The site is a stretch of ribosomal protein S13, from a member of the Endopterygota, and it sets two chemical demands at once. Much of its surface is basic: K20, R25, K35, K38, R40, R47, R50 and R53 all sit in helices, with R32 and K33 in a loop beside them. Set among those charges is a greasy patch made by F39, M42 and L43. A binder has to answer the positive charge and also cover the patch. One caution before we begin: every structure and every binding outcome here comes from a prediction model, and nothing has been measured at the bench.

Here is the target: MKAMGLAPDLPEDLYYLIKKAVAMRKHLERNRKDKDSKFRLMLVESRIHRLTRYYKTKSVLPPNWKYESSTASALVA

Our binder is a 78-residue minibinder with three helices, and this is the starting sequence: PSETERTIREFILSRIAALKENLGDADAKEEVREAYDGAVRAYGGADAPPPEPDSDPEFDRLFARIFKALAAEFLAEQ

Folding the sequences together gives this model.
Amino acid sequence: MKAMGLAPDLPEDLYYLIKKAVAMRKHLERNRKDKDSKFRLMLVESRIHRLTRYYKTKSVLPPNWKYESSTASALVA
Amino acid sequence: PSETERTIREFILSRIAALKENLGDADAKEEVREAYDGAVRAYGGADAPPPEPDSDPEFDRLFARIFKALAAEFLAEQ
């Protein structure tokens, strides 16, 4: 369950991927030389991109919805 | 090429373009080289990291293949 405040309703699989990406970005802020994590973050963000496109075609997300890595932590608490 | 493959290519090219714009060409190449080394370790070497829960291995292999090809092309530019 997301934080008790009102948050955008995200599909559970998309929410999970975004939560993973946020955690990986925090890890990389402290471990900037971790090449494996740099690749894996790009992979996870590509999965987010694919799933976002899918949900836009199903009208589950607004057509102008966008994943932003700089503000993604606000989407997950 | 499949729609998934097209989507992956578009994503990777967009990320490389953003790196060039934000960091300049030399720093972008260094960032891409580090990610390339990670991809090779994950999908081209014996030291592959453990699989993630709920992973999609077909997507992951396709992504790694396309990323390695596009990154190598970018790194080879002079």
């Amino acid at each position: 369950m997301k934080a008790m405040g009102l948050a955008p309703d995200l599909p559970e699989d998309l929410y999970y991927l975004i939560k993973k990406a946020v955690a990986m970005r925090k890890h990389l802020e402290r471990n900037r030389k971790d090449k494996d994590s740099k690749f894996r973050l790009m992979l996870v963000e590509s999965r987010i991109h694919r799933l976002t496109r899918y949900y836009k075609t199903k009208s589950v997300l607004p057509p102008n919805w966008k994943y932003e890595s700089s503000t993604a932590s606000a989407l997950v608490a | 090429p499949s729609e998934t493959e097209r989507t992956i290519r578009e994503f990777i090219l967009s990320r490389i373009a953003a790196l060039k714009e934000n960091l300049g060409d030399a720093d972008a190449k260094e960032e891409v080289r580090e990610a390339y080394d990670g991809a090779v370790r994950a999908y081209g070497g014996a030291d592959a990291p453990p699989p993630e829960p709920d992973s999609d291995p077909e997507f992951d292999r396709l992504f790694a293949r396309i990323f390695k090809a596009l990154a190598a092309e970018f790194l080879a530019e002079q």

In the starting model, the acids E3, E10, E31, E34, D37, E52, D56 and D60 all pair with basic residues on the target. F11, F59, F63 and F67 supply most of the greasy contact, and F63 and F67 both reach F39 and M42. The small residue A39, on helix 2, also rests against F39. This is our first working design, and each mutant is compared with the working design of its moment.

## E34I with Y43H

The first mutant carries two changes, E34I on helix 2 and Y43H in the loop that follows. For this binder, the pair is predicted to help binding, and it becomes the working design.

At the start, E34 pairs its negative charge with K38 and lies along K35. The isoleucine gives up that charge pairing but touches K33, K35 and K38 together. Residue 43 rests on F39 both before and after, and the salt bridge from D37 to K35 is lost. A plausible reading is that isoleucine does well against the carbon-rich stems of these lysines, though Y43H may share the credit.

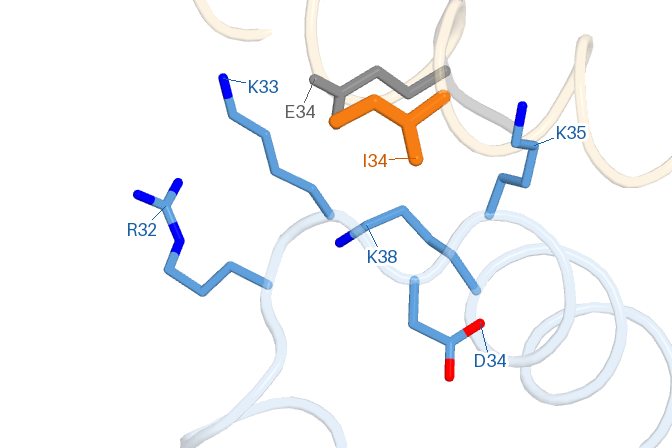
E34I on the binder, old side chain in gray and new one in orange, with target residues R32, K33, D34, K35 and K38 in blue. The close-ups each come from a single predicted structure, whose polar contacts are dashed; a bond that most other predictions lack is treated as absent in the text.

## I34E with A35L

Now position 34 goes back to its original acid, I34E, while its neighbor on helix 2 grows, A35L. In our computational screen, this pair is predicted to weaken binding, so the working design stays as it is.

E34 recovers its salt bridge with K38 but gives up the broader contact with K33 and K35. L35 still touches K38 and now reaches M42 as well. Elsewhere, D37 regains its pairing with K35, while E3 loses its pairing with R53. The added charge pairing and the added grease evidently don't make up the difference in the model. Losing the isoleucine may be part of the reason, but the two changes can't be separated here.

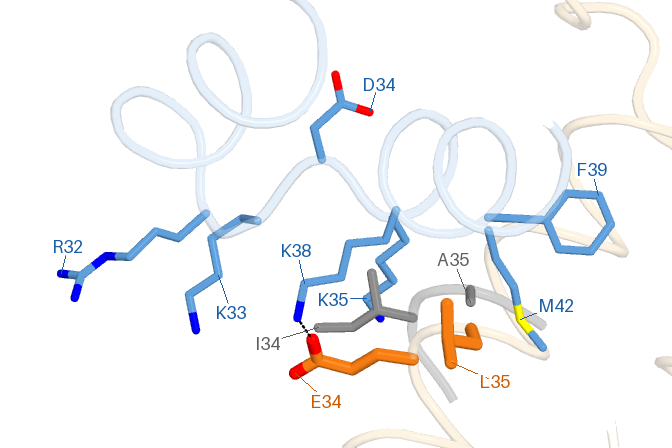
I34E and A35L on the binder, near target residues K33, K35, K38, F39 and M42.

## G38S with D54E

This mutant combines G38S on helix 2 with D54E in the long loop before helix 3. Predicted affinity for the variant goes down, and by a large margin. We don't carry it forward.

G38 sits close to K35, D36 and F39 with only slight contact. Serine gains a hydrogen bond to D36, yet the neighborhood suffers: I34 loses K33, A35 loses K38 and D37 loses K35. Residue 54 has no lasting contact with the target in either form. Perhaps even a small side chain is too much where glycine has none, which would fit the contacts lost around it.

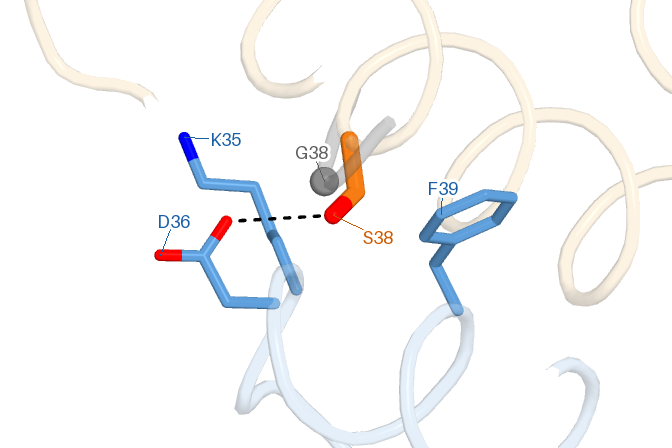
G38S on the binder, facing target residues K35, D36 and F39.

## A35R with D54L

Next come A35R on helix 2 and D54L in the loop. In this model, the two changes appear to leave the binder much worse at binding the target, and the working design stands.

A35 is a small residue resting on K38. With arginine there and leucine at 54, the model no longer settles on a bound arrangement it trusts, so there are no new contacts to read. Arginine is long and positively charged, and it would enter a crowded, basic neighborhood. That could explain the result, but D54L is present too and may contribute.

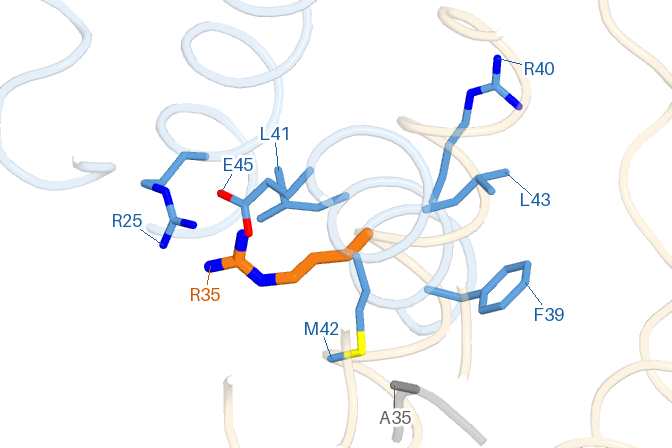
A35R laid onto the earlier design's pose, with target residues R25, F39, R40, M42, L43 and E45 among those shown.

## A35V with D60F

Position 35 again, this time with A35V, joined by D60F on helix 3. Once both are made, the binder is expected to grip the target more loosely than the working design does. They are set aside.

The valine actually touches more than alanine did: K38 as before, plus F39 and M42. At position 60, the aspartate had paired with R47 and rested on L43. Phenylalanine keeps L43 and adds F39, but it can't pair with R47. Losing a negative charge in front of an arginine is a reasonable suspect, although the valine may matter as well.

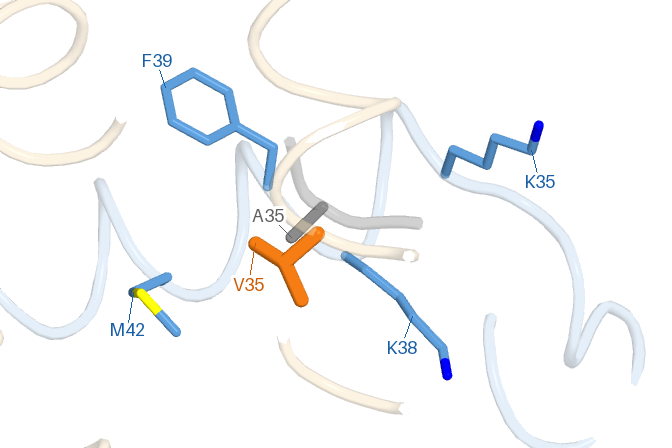
A35V on the binder, against target residues K35, K38, F39 and M42.

## A35E

Here a single change, A35E, tests an acid at the same helix 2 position. For this binder, A35E is predicted to hinder binding, and alanine stays in the working design.

You might expect an acid near K38 to pair with it. In the model it doesn't: E35 rests on M42 instead, and the contact with K38 disappears. New contacts do form in the loop, where P49 touches R40, the backbone of P50 hydrogen-bonds to R40, and D54 pairs with K20. Against that, R15 loses its salt bridge with E45, and I34 loses K33. Since this change stands alone, the loss belongs to it, and a charged side chain set against greasy M42 is a likely reason.

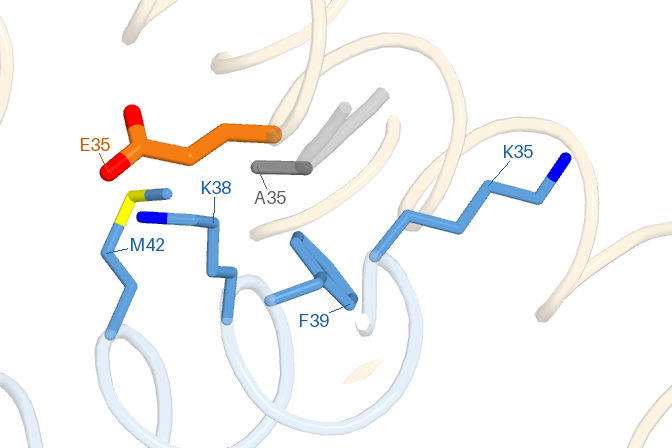
A35E on the binder, near target residues K35, K38, F39 and M42.

## R15S with F63L

This mutant trims two side chains, R15S on helix 1 and F63L on helix 3. In our computational screen, the pair is predicted to weaken binding, and the working design is unchanged.

R15 forms a salt bridge with E45, although it also sits near the like charge of R25. Serine makes no lasting contact at all. F63 is more central, covering F39, M42, L43 and S46, whereas leucine keeps only L43. A gained pairing between E30 and K33 doesn't offset this in the model. The shrunken greasy contact at 63 probably hurts, but the lost salt bridge at 15 could hurt too.

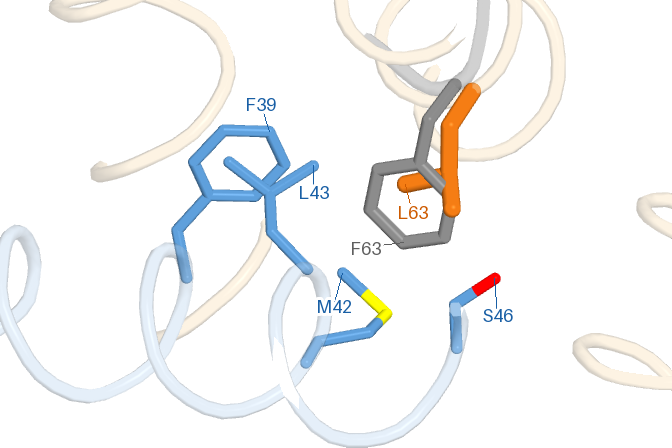
F63L on the binder, beside target residues F39, M42, L43 and S46.

## I8S with E30Q

Two residues at the margin change next, I8S on helix 1 and E30Q on helix 2. Predicted affinity for this variant stays about the same, so the working design remains.

I8 makes only slight contact with S46, and E30 only slight contact with K33. After the changes, neither position holds a steady contact. Other contacts reshuffle: E52 now touches R40, while D56 loses its salt bridge with R50. The simplest inference is that side chains with so little to lose cost little when replaced.

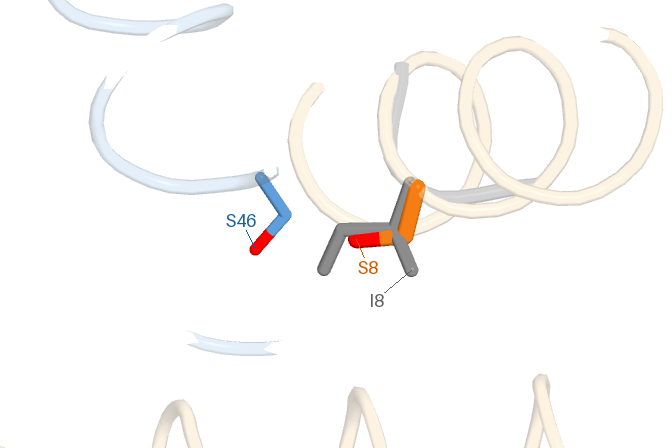
I8S on the binder, with target residue S46.

## A39E with A64I

Now two small residues grow, A39E on helix 2 and A64I on helix 3. In this model, the changes appear to leave the binder far worse at binding the target. Neither is kept.

Both alanines lie near F39, with A39 in firm contact and A64 only grazing it. With the larger side chains, the model offers no bound pose it trusts. A bulky, charged glutamate facing an aromatic ring is a poor match on both size and polarity, though the isoleucine at 64 may also play a part.

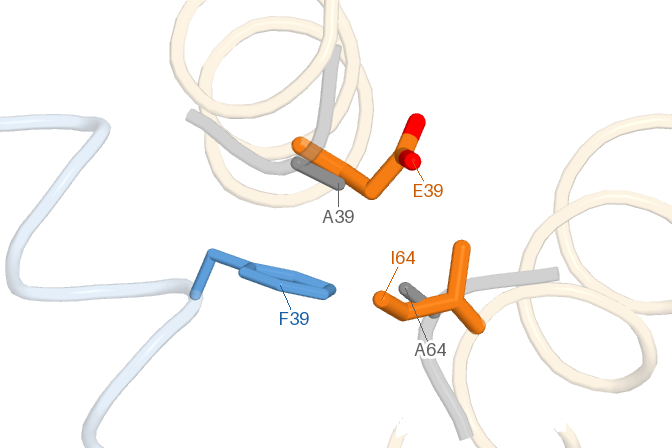
A39E and A64I on the binder, both near target residue F39.

## F59W with F63R

This mutant alters two aromatics on helix 3, with F59W and F63R. Once they are made, the binder is expected to grip the target far more loosely than the working design does, which therefore stays in place.

Before the changes, F59 touches L43, S46, R47 and R50, and F63 covers F39, M42, L43 and S46. Afterwards the model has no dependable pose. Arginine would put a positive charge against the greasy patch, in a region already rich in positive charge, and that is the likelier cause. The tryptophan isn't tested by itself.

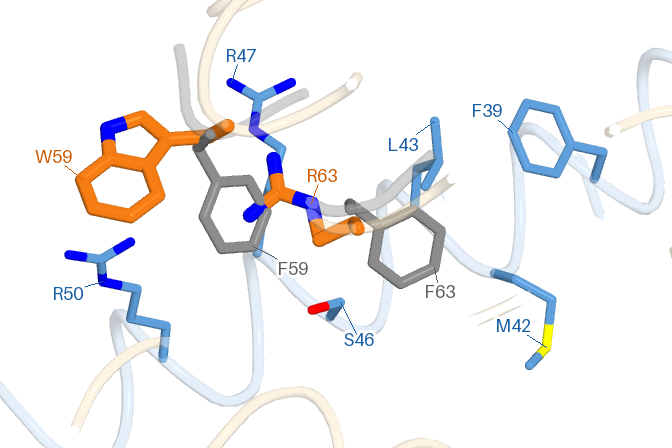
F59W and F63R on the binder, near target residues F39, M42, L43, S46, R47 and R50.

## A39V

Back to position 39, with A39V as the only change. For this binder, A39V is predicted to hinder binding severely, and alanine stays.

Valine is nonpolar, like alanine, and only modestly larger. Even so, the model loses confidence in any bound pose. Because polarity hardly changes and nothing else is altered, size is the natural suspect: there may be little room between helix 2 and F39.

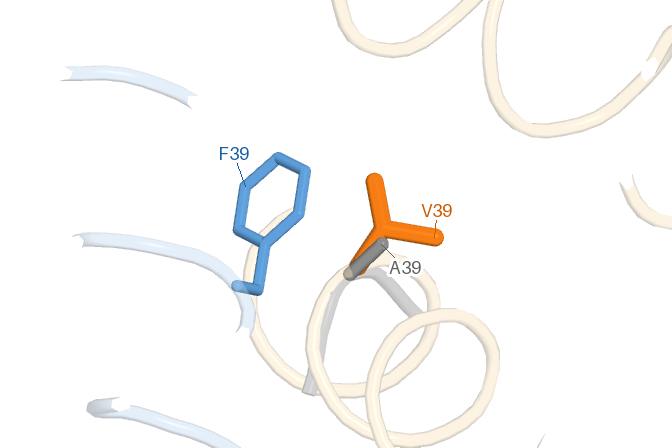
A39V on the binder, facing target residue F39.

## E31H with A39S

Position 39 comes up once more, now as A39S, together with E31H on the same helix. In our computational screen, this pair is predicted to leave binding about unchanged, and the working design carries on without it.

Serine is close to alanine in size, and it keeps the contact with F39. At position 31, glutamate had paired with R32 and K38, while histidine merely rests on K38. The serine result fits the idea that size matters most at 39. The lost charge pairing at 31 appears to cost little here, unless one change is masking the other.

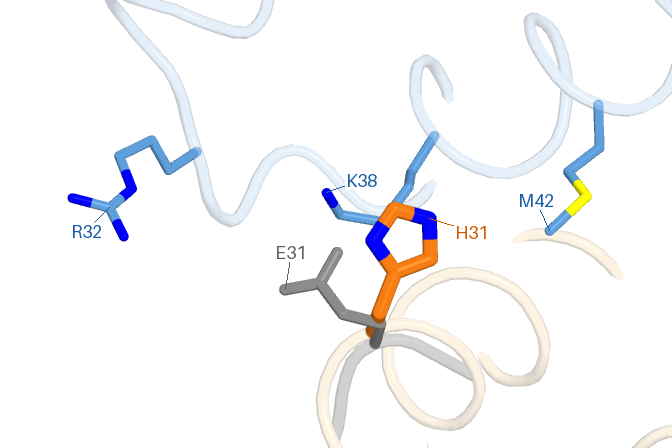
E31H on the binder, near target residues R32, K38 and M42.

## A42L

A single change again, A42L, near the end of helix 2. Predicted affinity for the A42L variant goes up, and leucine joins the working design.

A42 had rested on F39. Leucine turns to D36 and R40 instead, while E52 gains contact with R40 and A64 with F39. There are losses too, since E3 no longer pairs with R53, nor D56 with R50. The gain belongs to this change alone, and a larger nonpolar side chain covering more of the target is a fair explanation.

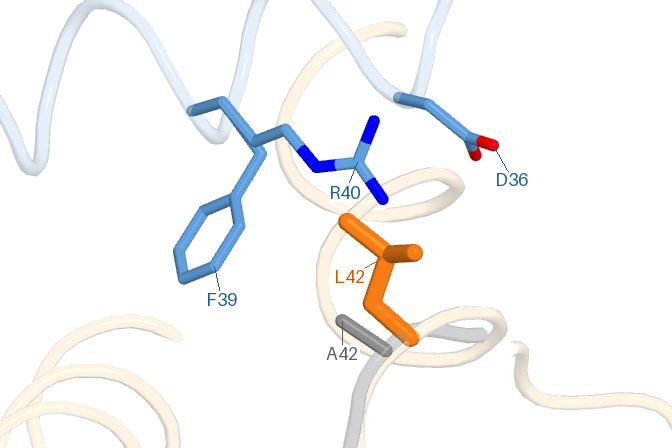
A42L on the binder, near target residues D36, F39 and R40.

## T7F with F59Y

Two changes now build on A42L: T7F on helix 1 and F59Y on helix 3. In this model, they appear to leave the binder better at binding the target, and both enter the working design.

T7 had only grazed R50 and R53. Phenylalanine rests firmly on both and adds H49. At 59, the phenylalanine had been touching R50 alone. Tyrosine touches L43, R47 and R50, and forms a hydrogen bond to S46. Aromatic rings often sit well against arginine, which may help at both positions, but the mutant doesn't tell us how the credit divides.

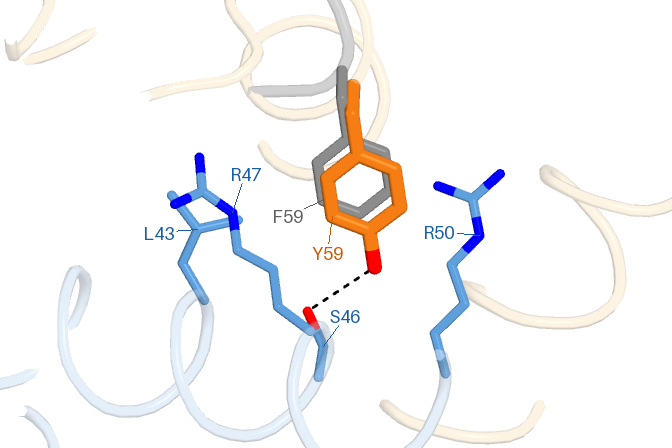
F59Y on the binder, with target residues L43, S46, R47 and R50.

## D37N

The next mutant has one change on helix 2, D37N, which removes a negative charge. Once it is made, the binder is expected to grip the target about as tightly as the working design does, and the aspartate is retained.

D37 lies against K35 without forming a salt bridge in the working design, and N37 lies against it in the same way. With the contact preserved and no charge pairing to lose, a neutral outcome makes sense.

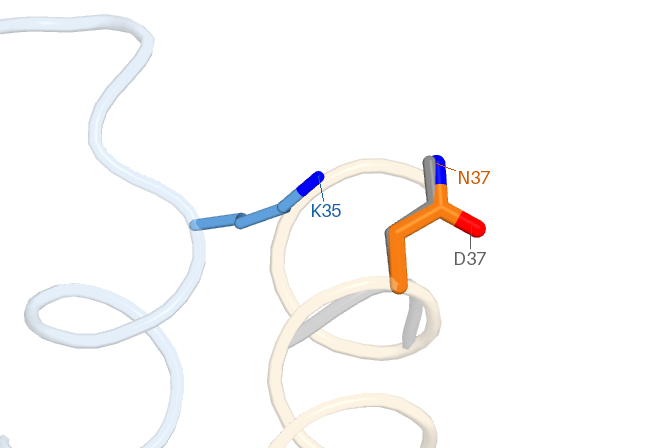
D37N on the binder, beside target residue K35.

## I34A with F67L

The last mutant trims two greasy side chains, I34A on helix 2 and F67L on helix 3. For this binder, the pair is predicted to hinder binding badly, so neither goes forward.

I34 spans K33, K35 and K38, and F67 covers F39 and M42. With both reduced, the model no longer finds a pose it trusts. Lost nonpolar surface is the plain inference, but we can't say which position matters more.

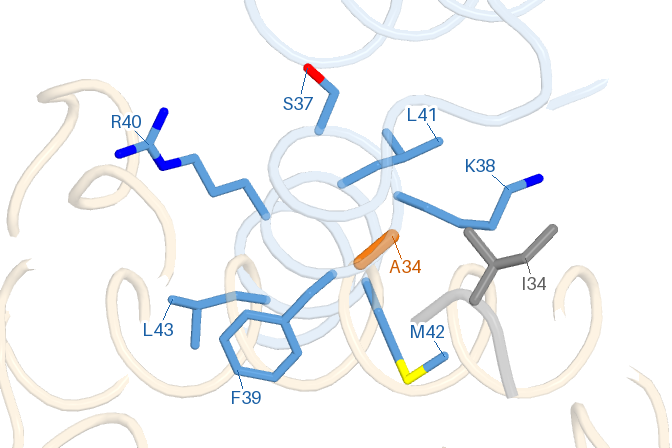
I34A laid onto the earlier design's pose, with target residues K38, F39, R40, M42 and L43 among those shown.

## Where the design ends up

The best design overall is the one that came out of T7F with F59Y. It differs from the start by E34I, Y43H, A42L, T7F and F59Y, and it is predicted to bind far better than the starting design.

Its sequence is: PSETERFIREFILSRIAALKENLGDADAKEEVRIAYDGAVRLHGGADAPPPEPDSDPEYDRLFARIFKALAAEFLAEQ

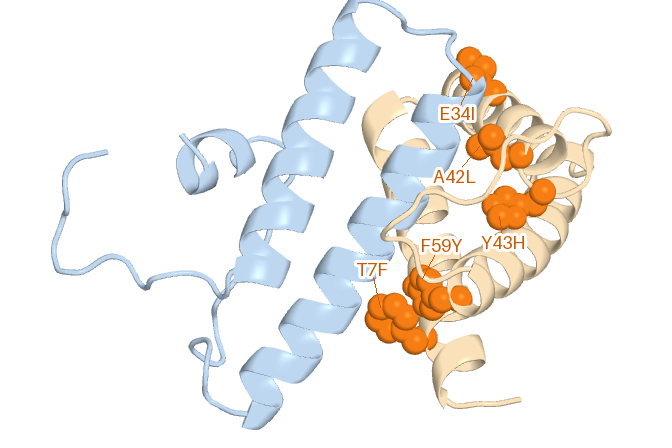
The whole final complex, with the target in pale blue, the binder in pale orange, and the side chains that differ from the start as orange spheres.

## What this target wants from a binder

The predictions favor a greasy core ringed by acids. On helix 3, F63 and F67 cover F39 and M42, and they are best kept large and aromatic. Every mutant that replaced either one fared worse, though always with a second change present. Position 59 also faces L43, R47 and R50, and tyrosine is favored there, in company with F7 near H49, R50 and R53.

Helix 2 needs more care. Position 34 suits a mid-sized nonpolar side chain lying across K33, K35 and K38, and position 42 suits leucine, which has the clearer support because it was tested alone. Position 39 should stay small: serine is tolerated, while valine alone is predicted to be very damaging. Position 35 is best left as alanine, since glutamate alone weakens predicted binding and arginine, valine and leucine all appear in weaker mutants. Glycine at 38 also looks worth keeping, with the doubt that its only test included D54E.

Around that core, acids suit the basic surface. In the final model, D60 pairs with R47, E52 with K20 and R40, and R41 answers the acidic D36. Not every charge carries equal weight, though, since D37N is predicted to be neutral. What to avoid is bulk where helix 2 runs close to F39, and positive charge aimed at the greasy patch.